The surface of desulfoferrodoxin covered by the nanobody was made up largely of loops, bordered by parts of strands and a short helical stretch. It combined an acidic loop, a patch of aromatic and aliphatic side chains, and a scattering of lysines and glutamates.

Target sequence: MCKPIFYKSKHCENLAVLLQGGEKEMSCCGEPMTRLEANTSEGASEKHLPVVKKEGDKIHVQVGSVSHPMSEEHSIQWIYLATRQGGQIKQLESHQLPEACFTVCGGDEPLEAYAWCNLHGLWKTKI

Starting nanobody: QVQLQESGGGLVQPGSSLRLSCAASGFTFSDFIMHWVRQAPGKGPEWVSSINANGAFINYATSVKGRFSISRDNPSKTLYLQMNSLRPEDSAVYYCAAESDKEDPRGPLEYDYRGQGTQVTVSS

Predicted complex (target, then binder):
């Protein structure tokens, strides 16, 4: 898997990752979904770009080098780890720290970390 | 001089609808995340809804999700809140607030600008 493609609906708040298929239009709730582009918001990159640390088979991801706020109003809602052989996602709740830990089996390789901010969109870091 | 001026409040019966407006001036409206916040008598402020600068990302507090709809019109520098299925617990002064989209994310209820508010009263 080279990289995930994320889609979001505006009104029904669905967010999806495309596992297989082409770049045809995706629809939800009678409307086209928006394909998300990483690192395109004007928000502060030091609070949004994922920071990745490898410790053995564990991959620690923190958002960002300065910790992002975590409230119902403004938060990192999930972190996604793309690997050579697949991907993993960790959902976050308000009042948790904006971080996640992943385990990557031998023979696989972490490639990119993604984070979703409910106000500033999708952000990614190459590993 | 920055101004945020809310309007559209009033006294309505439960189940009614209201549409609030917030007219902005004195700043570049399209560079700001906009928020609705409400405050009932004797209570602290409560975040209601947010919309980012280009309108692509919208969020609602759990208490209003499915009943309220936020929108913005950047050319006219106006923020809106459509409130449907109003309940007595929605009674409050409603404020619009602005937060710069170009700076570090702020904590909850921390804004650059806030309006004077408009009263919404839902009588039982």
């Amino acid at each position: 898997m080279c990289k995930p493609i994320f889609y979001k609906s505006k009104h029904c708040e669905n967010l999806a990752v495309l596992l297989q298929g082409g770049e045809k239009e995706m629809s939800c709730c009678g409307e086209p979904m928006t394909r998300l582009e990483a690192n395109t918001s004007e928000g502060a990159s030091e609070k949004h770009l994922p920071v990745v640390k490898k410790e053995g088979d564990k991959i620690h991801v923190q958002v960002g080098s300065v910790s992002h706020p975590m409230s119902e109003e403004h938060s990192i809602q999930w972190i996604y780890l793309a690997t050579r052989q697949g991907g993993q996602i960790k959902q976050l709740e308000s009042h948790q720290l904006p971080e996640a830990c992943f385990t990557v089996c031998g023979g696989d390789e972490p490639l990119e970390a993604y984070a979703w901010c409910n106000l500033h969109g999708l952000w990614k870091t190459k590993i | 001089q920055v101004q945020l001026q809310e309007s559209g409040g009033g006294l309505v019966q439960p189940g009614s609808s209201l549409r609030l407006s917030c007219a902005a001036s004195g700043f570049t409206f399209s560079d700001f995340i906009m928020h609705w916040v409400r405050q009932a008598p004797g209570k602290g402020p409560e975040w209601v809804s947010s919309i980012n600068a280009n309108g692509a990302f919208i969020n609602y507090a759990t208490s209003v999700k499915g009943r309220f709809s936020i929108s913005r019109d950047n050319p006219s520098k106006t923020l809106y809140l459509q409130m449907n299925s109003l309940r007595p617990e929605d009674s409050a002064v409603y404020y619009c607030a602005a937060e710069s989209d170009k700076e570090d994310p702020r904590g909850p209820l921390e804004y650059d600008y806030r309006g004077q508010g408009t009263q919404v009263t839902v009588s039982s």

All structures and changes in binding were computed, and none was checked by measurement. Residues were numbered sequentially along each chain rather than by an antibody scheme.

In the starting model, F57 in the binder's CDR2 lay against target W116 and its neighbours, while I33 in CDR1 met target L119 and H120. CDR3 placed P105 among target K47, H48, P69 and H74, and shared the acidic loop, target S71 to E73, with framework residues. Each candidate was made from the template, meaning the best design up to that point.

The first candidate combined P105->V with R106->I and was predicted to bind about as tightly as the starting design. The valine kept neither the proline's contacts nor its backbone hydrogen bond to target K47, while residue 106 only grazed target P69 in either form. The contacts did not explain why this loss cost so little, and the template was retained.

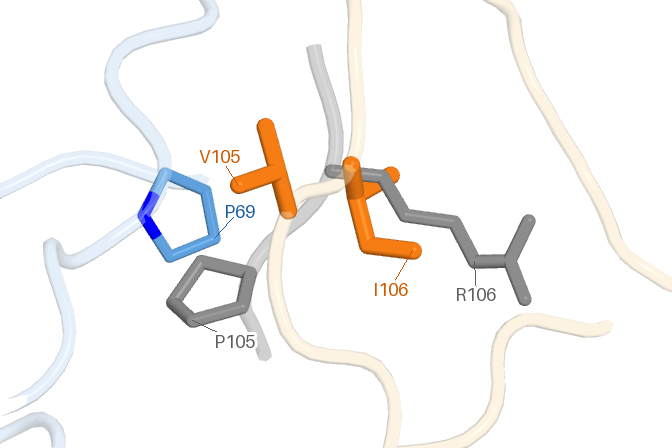
P105->V and R106->I near target P69, with the old binder laid onto the new pose, old side chains in gray, new ones in orange and target residues in blue. Dashes in these pictures mark polar contacts in a single prediction; the text goes by what most predictions agree on, which may be fewer bonds.

With D104->S, predicted affinity was essentially unchanged. The aspartate had only brushed target A44 and K47, and the serine stayed at the margin of K47, suggesting that the charge contributed little in this pose. The mutation was not kept.

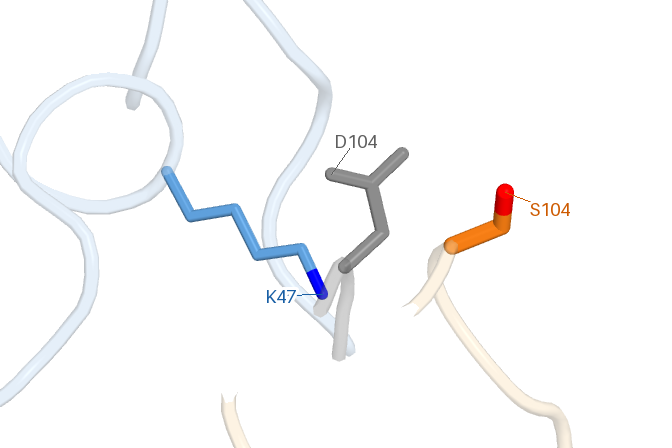
D104->S beside target K47, with the old binder superimposed on the new pose.

P108->D gave a better predicted binder. Where the proline had simply rested against target S71, the aspartate formed a hydrogen bond with it. A carboxylate is a good partner for a serine hydroxyl, and this gain apparently outweighed the nearby negative charge of target E73. The candidate became the template.

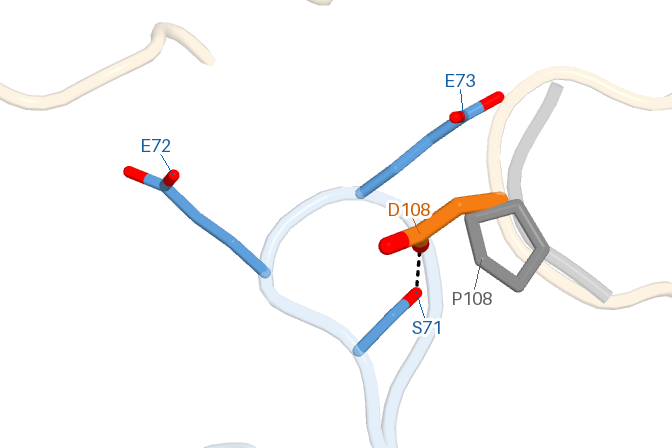
P108->D with target S71, E72 and E73.

The pair F57->H and D108->K was predicted to bind far more weakly and was discarded. The complex could not be modelled reliably, leaving only the former contacts to interpret. F57 had covered target L36, W116 and G121, a patch that may suit the more polar histidine less well, and D108 had supplied the hydrogen bond to target S71. Either mutation, or both, could have been responsible.

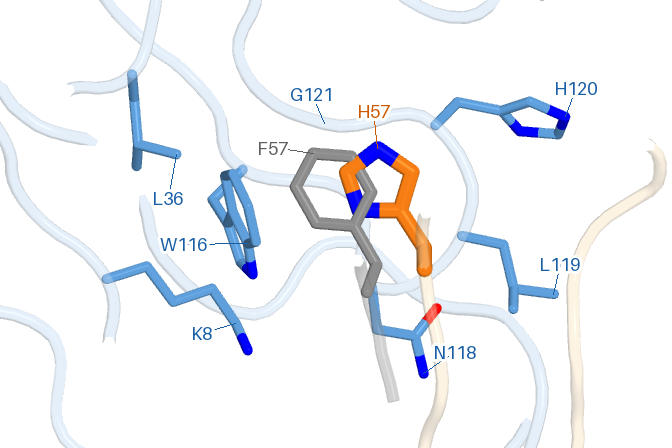
F57->H and the target residues around it, including L36, W116 and G121.

Predicted affinity was lower after S100->D, which was also set aside. Neither residue made lasting contact with the target, but the interface shifted elsewhere. Binder N52 gained a hydrogen bond to the backbone of target L119, and F57 reached target L119 and H120, whereas I58 left target K10 and P105 lost its hydrogen bond to target K47. The effect was probably indirect, perhaps through the shape of CDR3.

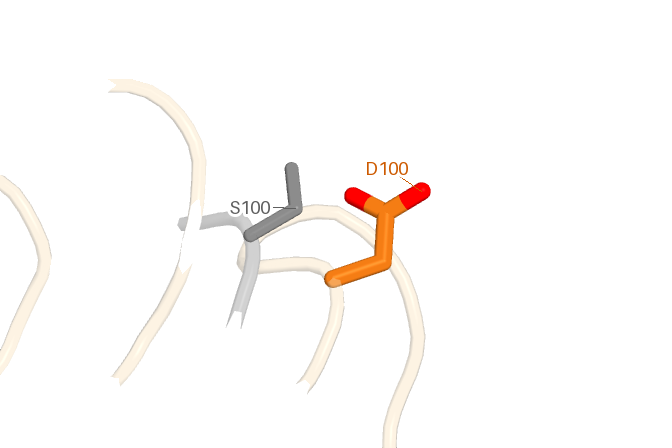
S100->D, with no target residue close enough to be drawn.

D108->G produced a far poorer predicted binder, so the aspartate stayed. No dependable binding pose emerged. Glycine has no side chain with which to bond to target S71, but the original proline had also lacked that bond and still supported a defined complex. Added flexibility in CDR3 may therefore have compounded the loss of contact.

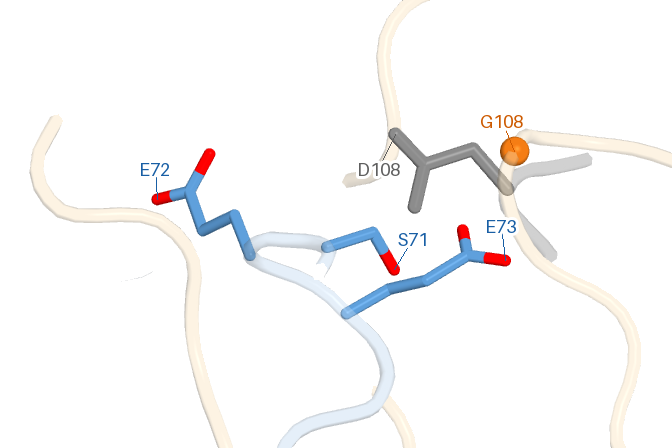
D108->G with target S71, E72 and E73.

The candidate carrying F57->S was predicted to bind more weakly than the template. Serine still touched target W116 and added a hydrogen bond to the backbone of target N118, but it no longer reached L36 or G121, and the contacts of binder I58 and P105 also changed. A small polar group seemed a poor exchange for the broad nonpolar face of phenylalanine, which was retained.

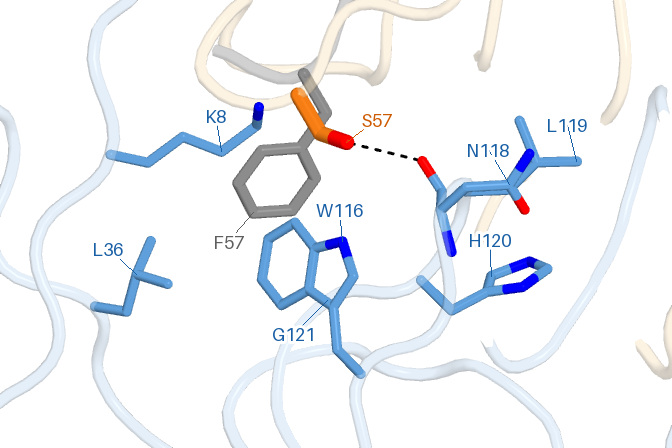
F57->S among target residues including L36, W116, N118 and G121.

Together, D101->E and E103->D led to higher predicted affinity, and both were carried forward. Residue 101 still formed a hydrogen bond with target H120, now through its backbone, while residue 103 skimmed target G43 as well as A44. Since both mutations preserved charge and altered only side-chain length, a better fit of the loop was a plausible cause, although neither could be credited alone.

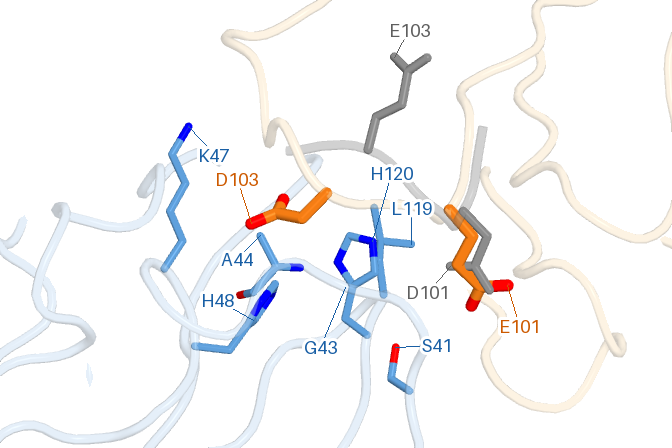
D101->E and E103->D with target residues including G43, A44 and H120.

When I33->T was combined with Y111->L, predicted affinity was far lower and the template stood. The nanobody could not be placed on the target with confidence. I33 had made nonpolar contact with target L119, and Y111 had both leaned on target E73 and hydrogen bonded to it. Threonine offers less nonpolar surface and leucine lacks a hydroxyl, so both were plausible losses, but their shares could not be separated.

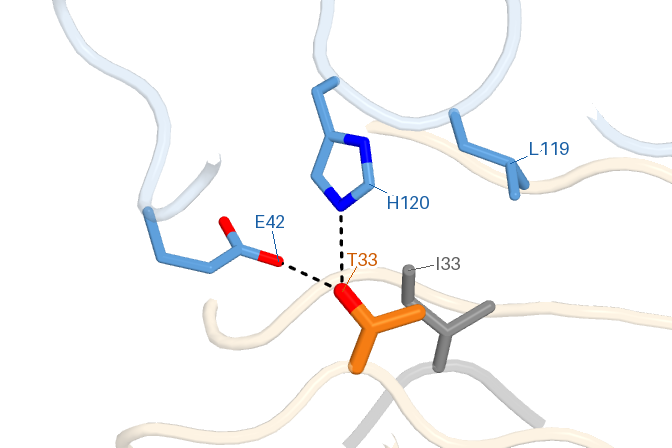
I33->T with target E42, L119 and H120.

K102->S made neither a better nor a poorer predicted binder and was not adopted. Lysine and serine alike made only glancing contact with target E42, so there was apparently no firm charge pair to lose.

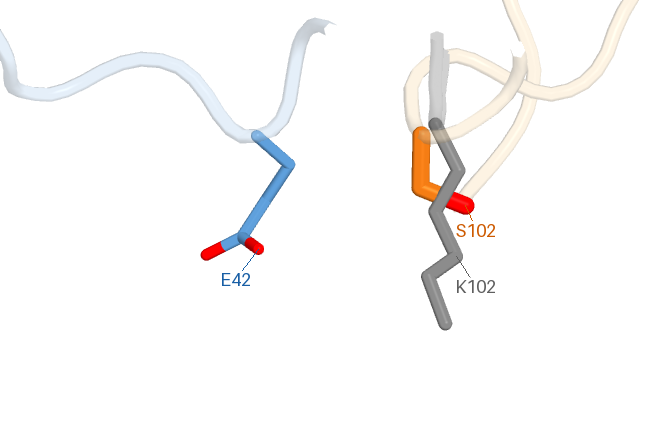
K102->S beside target E42.

The CDR2 mutation I58->L was predicted to make the nanobody bind more tightly, and it entered the template. Both side chains lay against target K10, whose long aliphatic stem can accommodate a nonpolar neighbour. Leucine branches farther from the backbone and may have fitted more comfortably, but the unchanged contact gave no clear explanation.

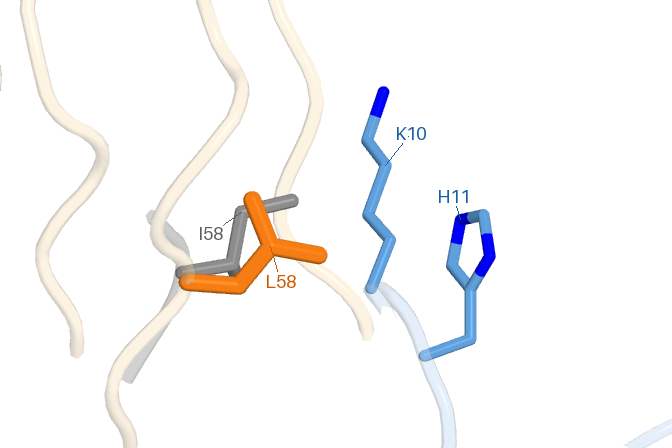
I58->L with target K10 and H11.

Predicted affinity held roughly level with D104->E, and the template was left as it was. Like the aspartate, the glutamate sat against target A44 and close to the negative charge of target E46. The extra length brought no new partner.

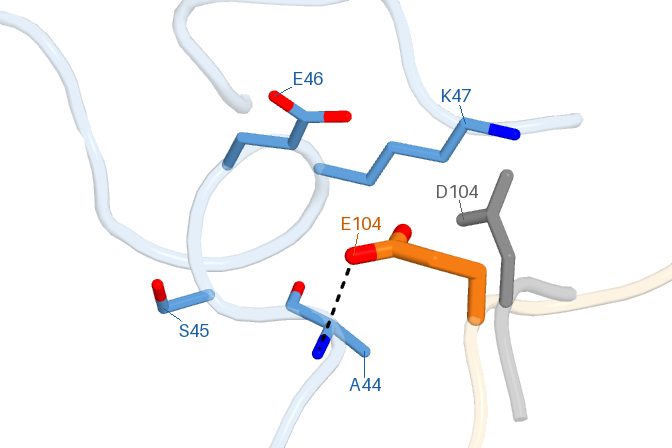
D104->E alongside target A44, S45, E46 and K47.

Pairing D104->E with D112->P gave a comparable predicted binder, and neither mutation was kept. Here E104 formed a salt bridge with target K47, hydrogen bonded to the backbone of target A44 and touched target G43 and H120, while residue 112 had no persistent partner before or after. Other contacts were exchanged: binder E99 gained a hydrogen bond to target H120, for example, but F57 left target G121 and P105 no longer rested on target K47. The gains and losses may have cancelled.

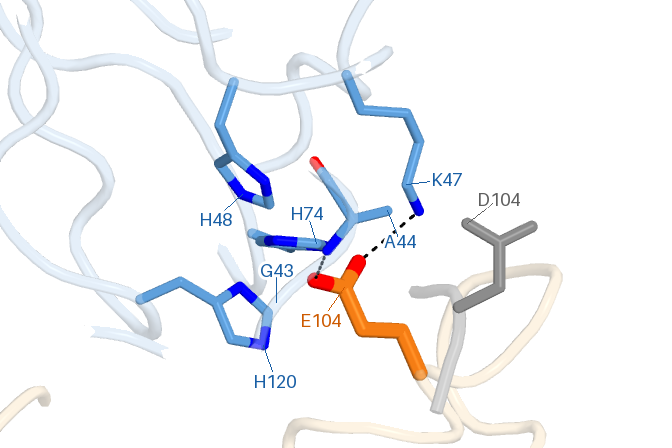
D104->E with target residues including G43, A44, K47 and H120.

G55->Q yielded a poorer predicted binder and was dropped. The glycine backbone had hydrogen bonded to target K10, whereas the glutamine scarcely reached that residue. Glycine can adopt backbone angles that are unfavourable for other amino acids, and this part of CDR2 may have needed them to present the bond.

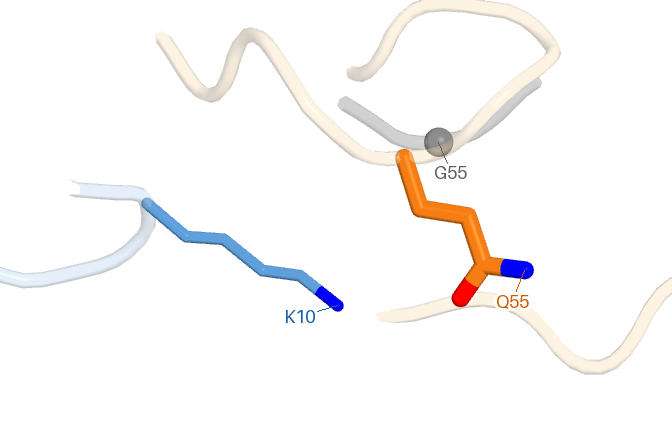
G55->Q beside target K10.

K102->S, applied now to the template containing L58, left predicted affinity about the same. The lysine had lain more fully against target E42 in this model, and the serine only brushed target E42, G43 and A44. Even that closer contact appeared dispensable, but without a gain the lysine remained.

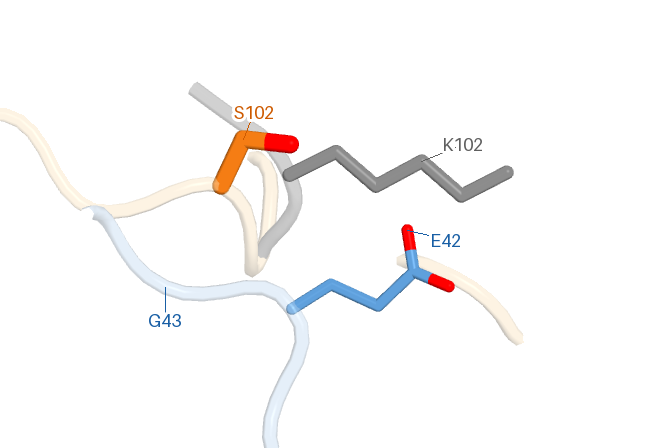
K102->S with target E42 and G43.

A candidate with K102->D and L109->F was predicted to bind more weakly and was not taken up. D102 made only faint contacts and put a negative charge near target E42. F109 lost the backbone hydrogen bond that leucine had made to target E73, and binder P105 came away from target H74. Charge repulsion, displacement of the loop by the larger ring, or both could have accounted for the result.

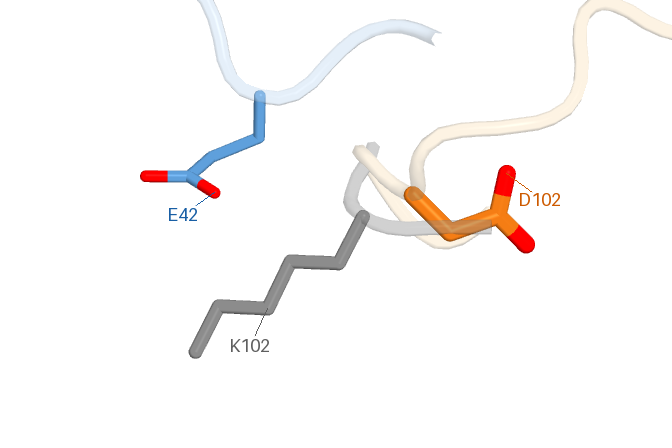
K102->D beside target E42.

The best design overall carried I58->L, D101->E, E103->D and P108->D. It was predicted to bind far more tightly than the starting nanobody, and its interface was modelled with moderate confidence.

Final sequence: QVQLQESGGGLVQPGSSLRLSCAASGFTFSDFIMHWVRQAPGKGPEWVSSINANGAFLNYATSVKGRFSISRDNPSKTLYLQMNSLRPEDSAVYYCAAESEKDDPRGDLEYDYRGQGTQVTVSS

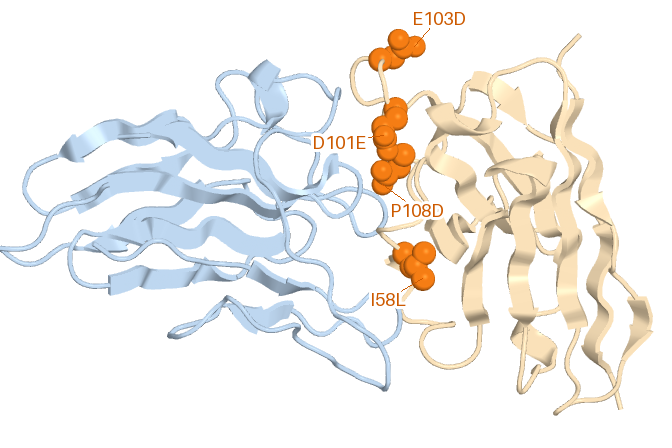
The whole final complex, with the target in pale blue, the binder in pale orange and the side chains that differ from the start as orange spheres.

Taken together, the predictions favoured a binder that covered the target's nonpolar patch while hydrogen bonding to its acidic loop. In CDR2 this meant a large nonpolar ring at position 57 against target W116, with glycine at 55 and leucine at 58 beside target K10. In CDR3 it meant an aspartate at 108 to accept a hydrogen bond from target S71, along with the pair E101 and D103. Binder I33 on target L119, and L109 and Y111 at target E73, also seemed worth preserving, although each was changed only in a double mutant. Binder W47, N59, T62 and K65 made further contacts but were never varied.

Binder positions 102 and 104 to 106 tolerated several substitutions without predicted benefit. The predictions argued against serine at 57, glycine at 108, glutamine at 55 and aspartate at 100, and more generally against giving up aromatic coverage of the target for an extra hydrogen bond.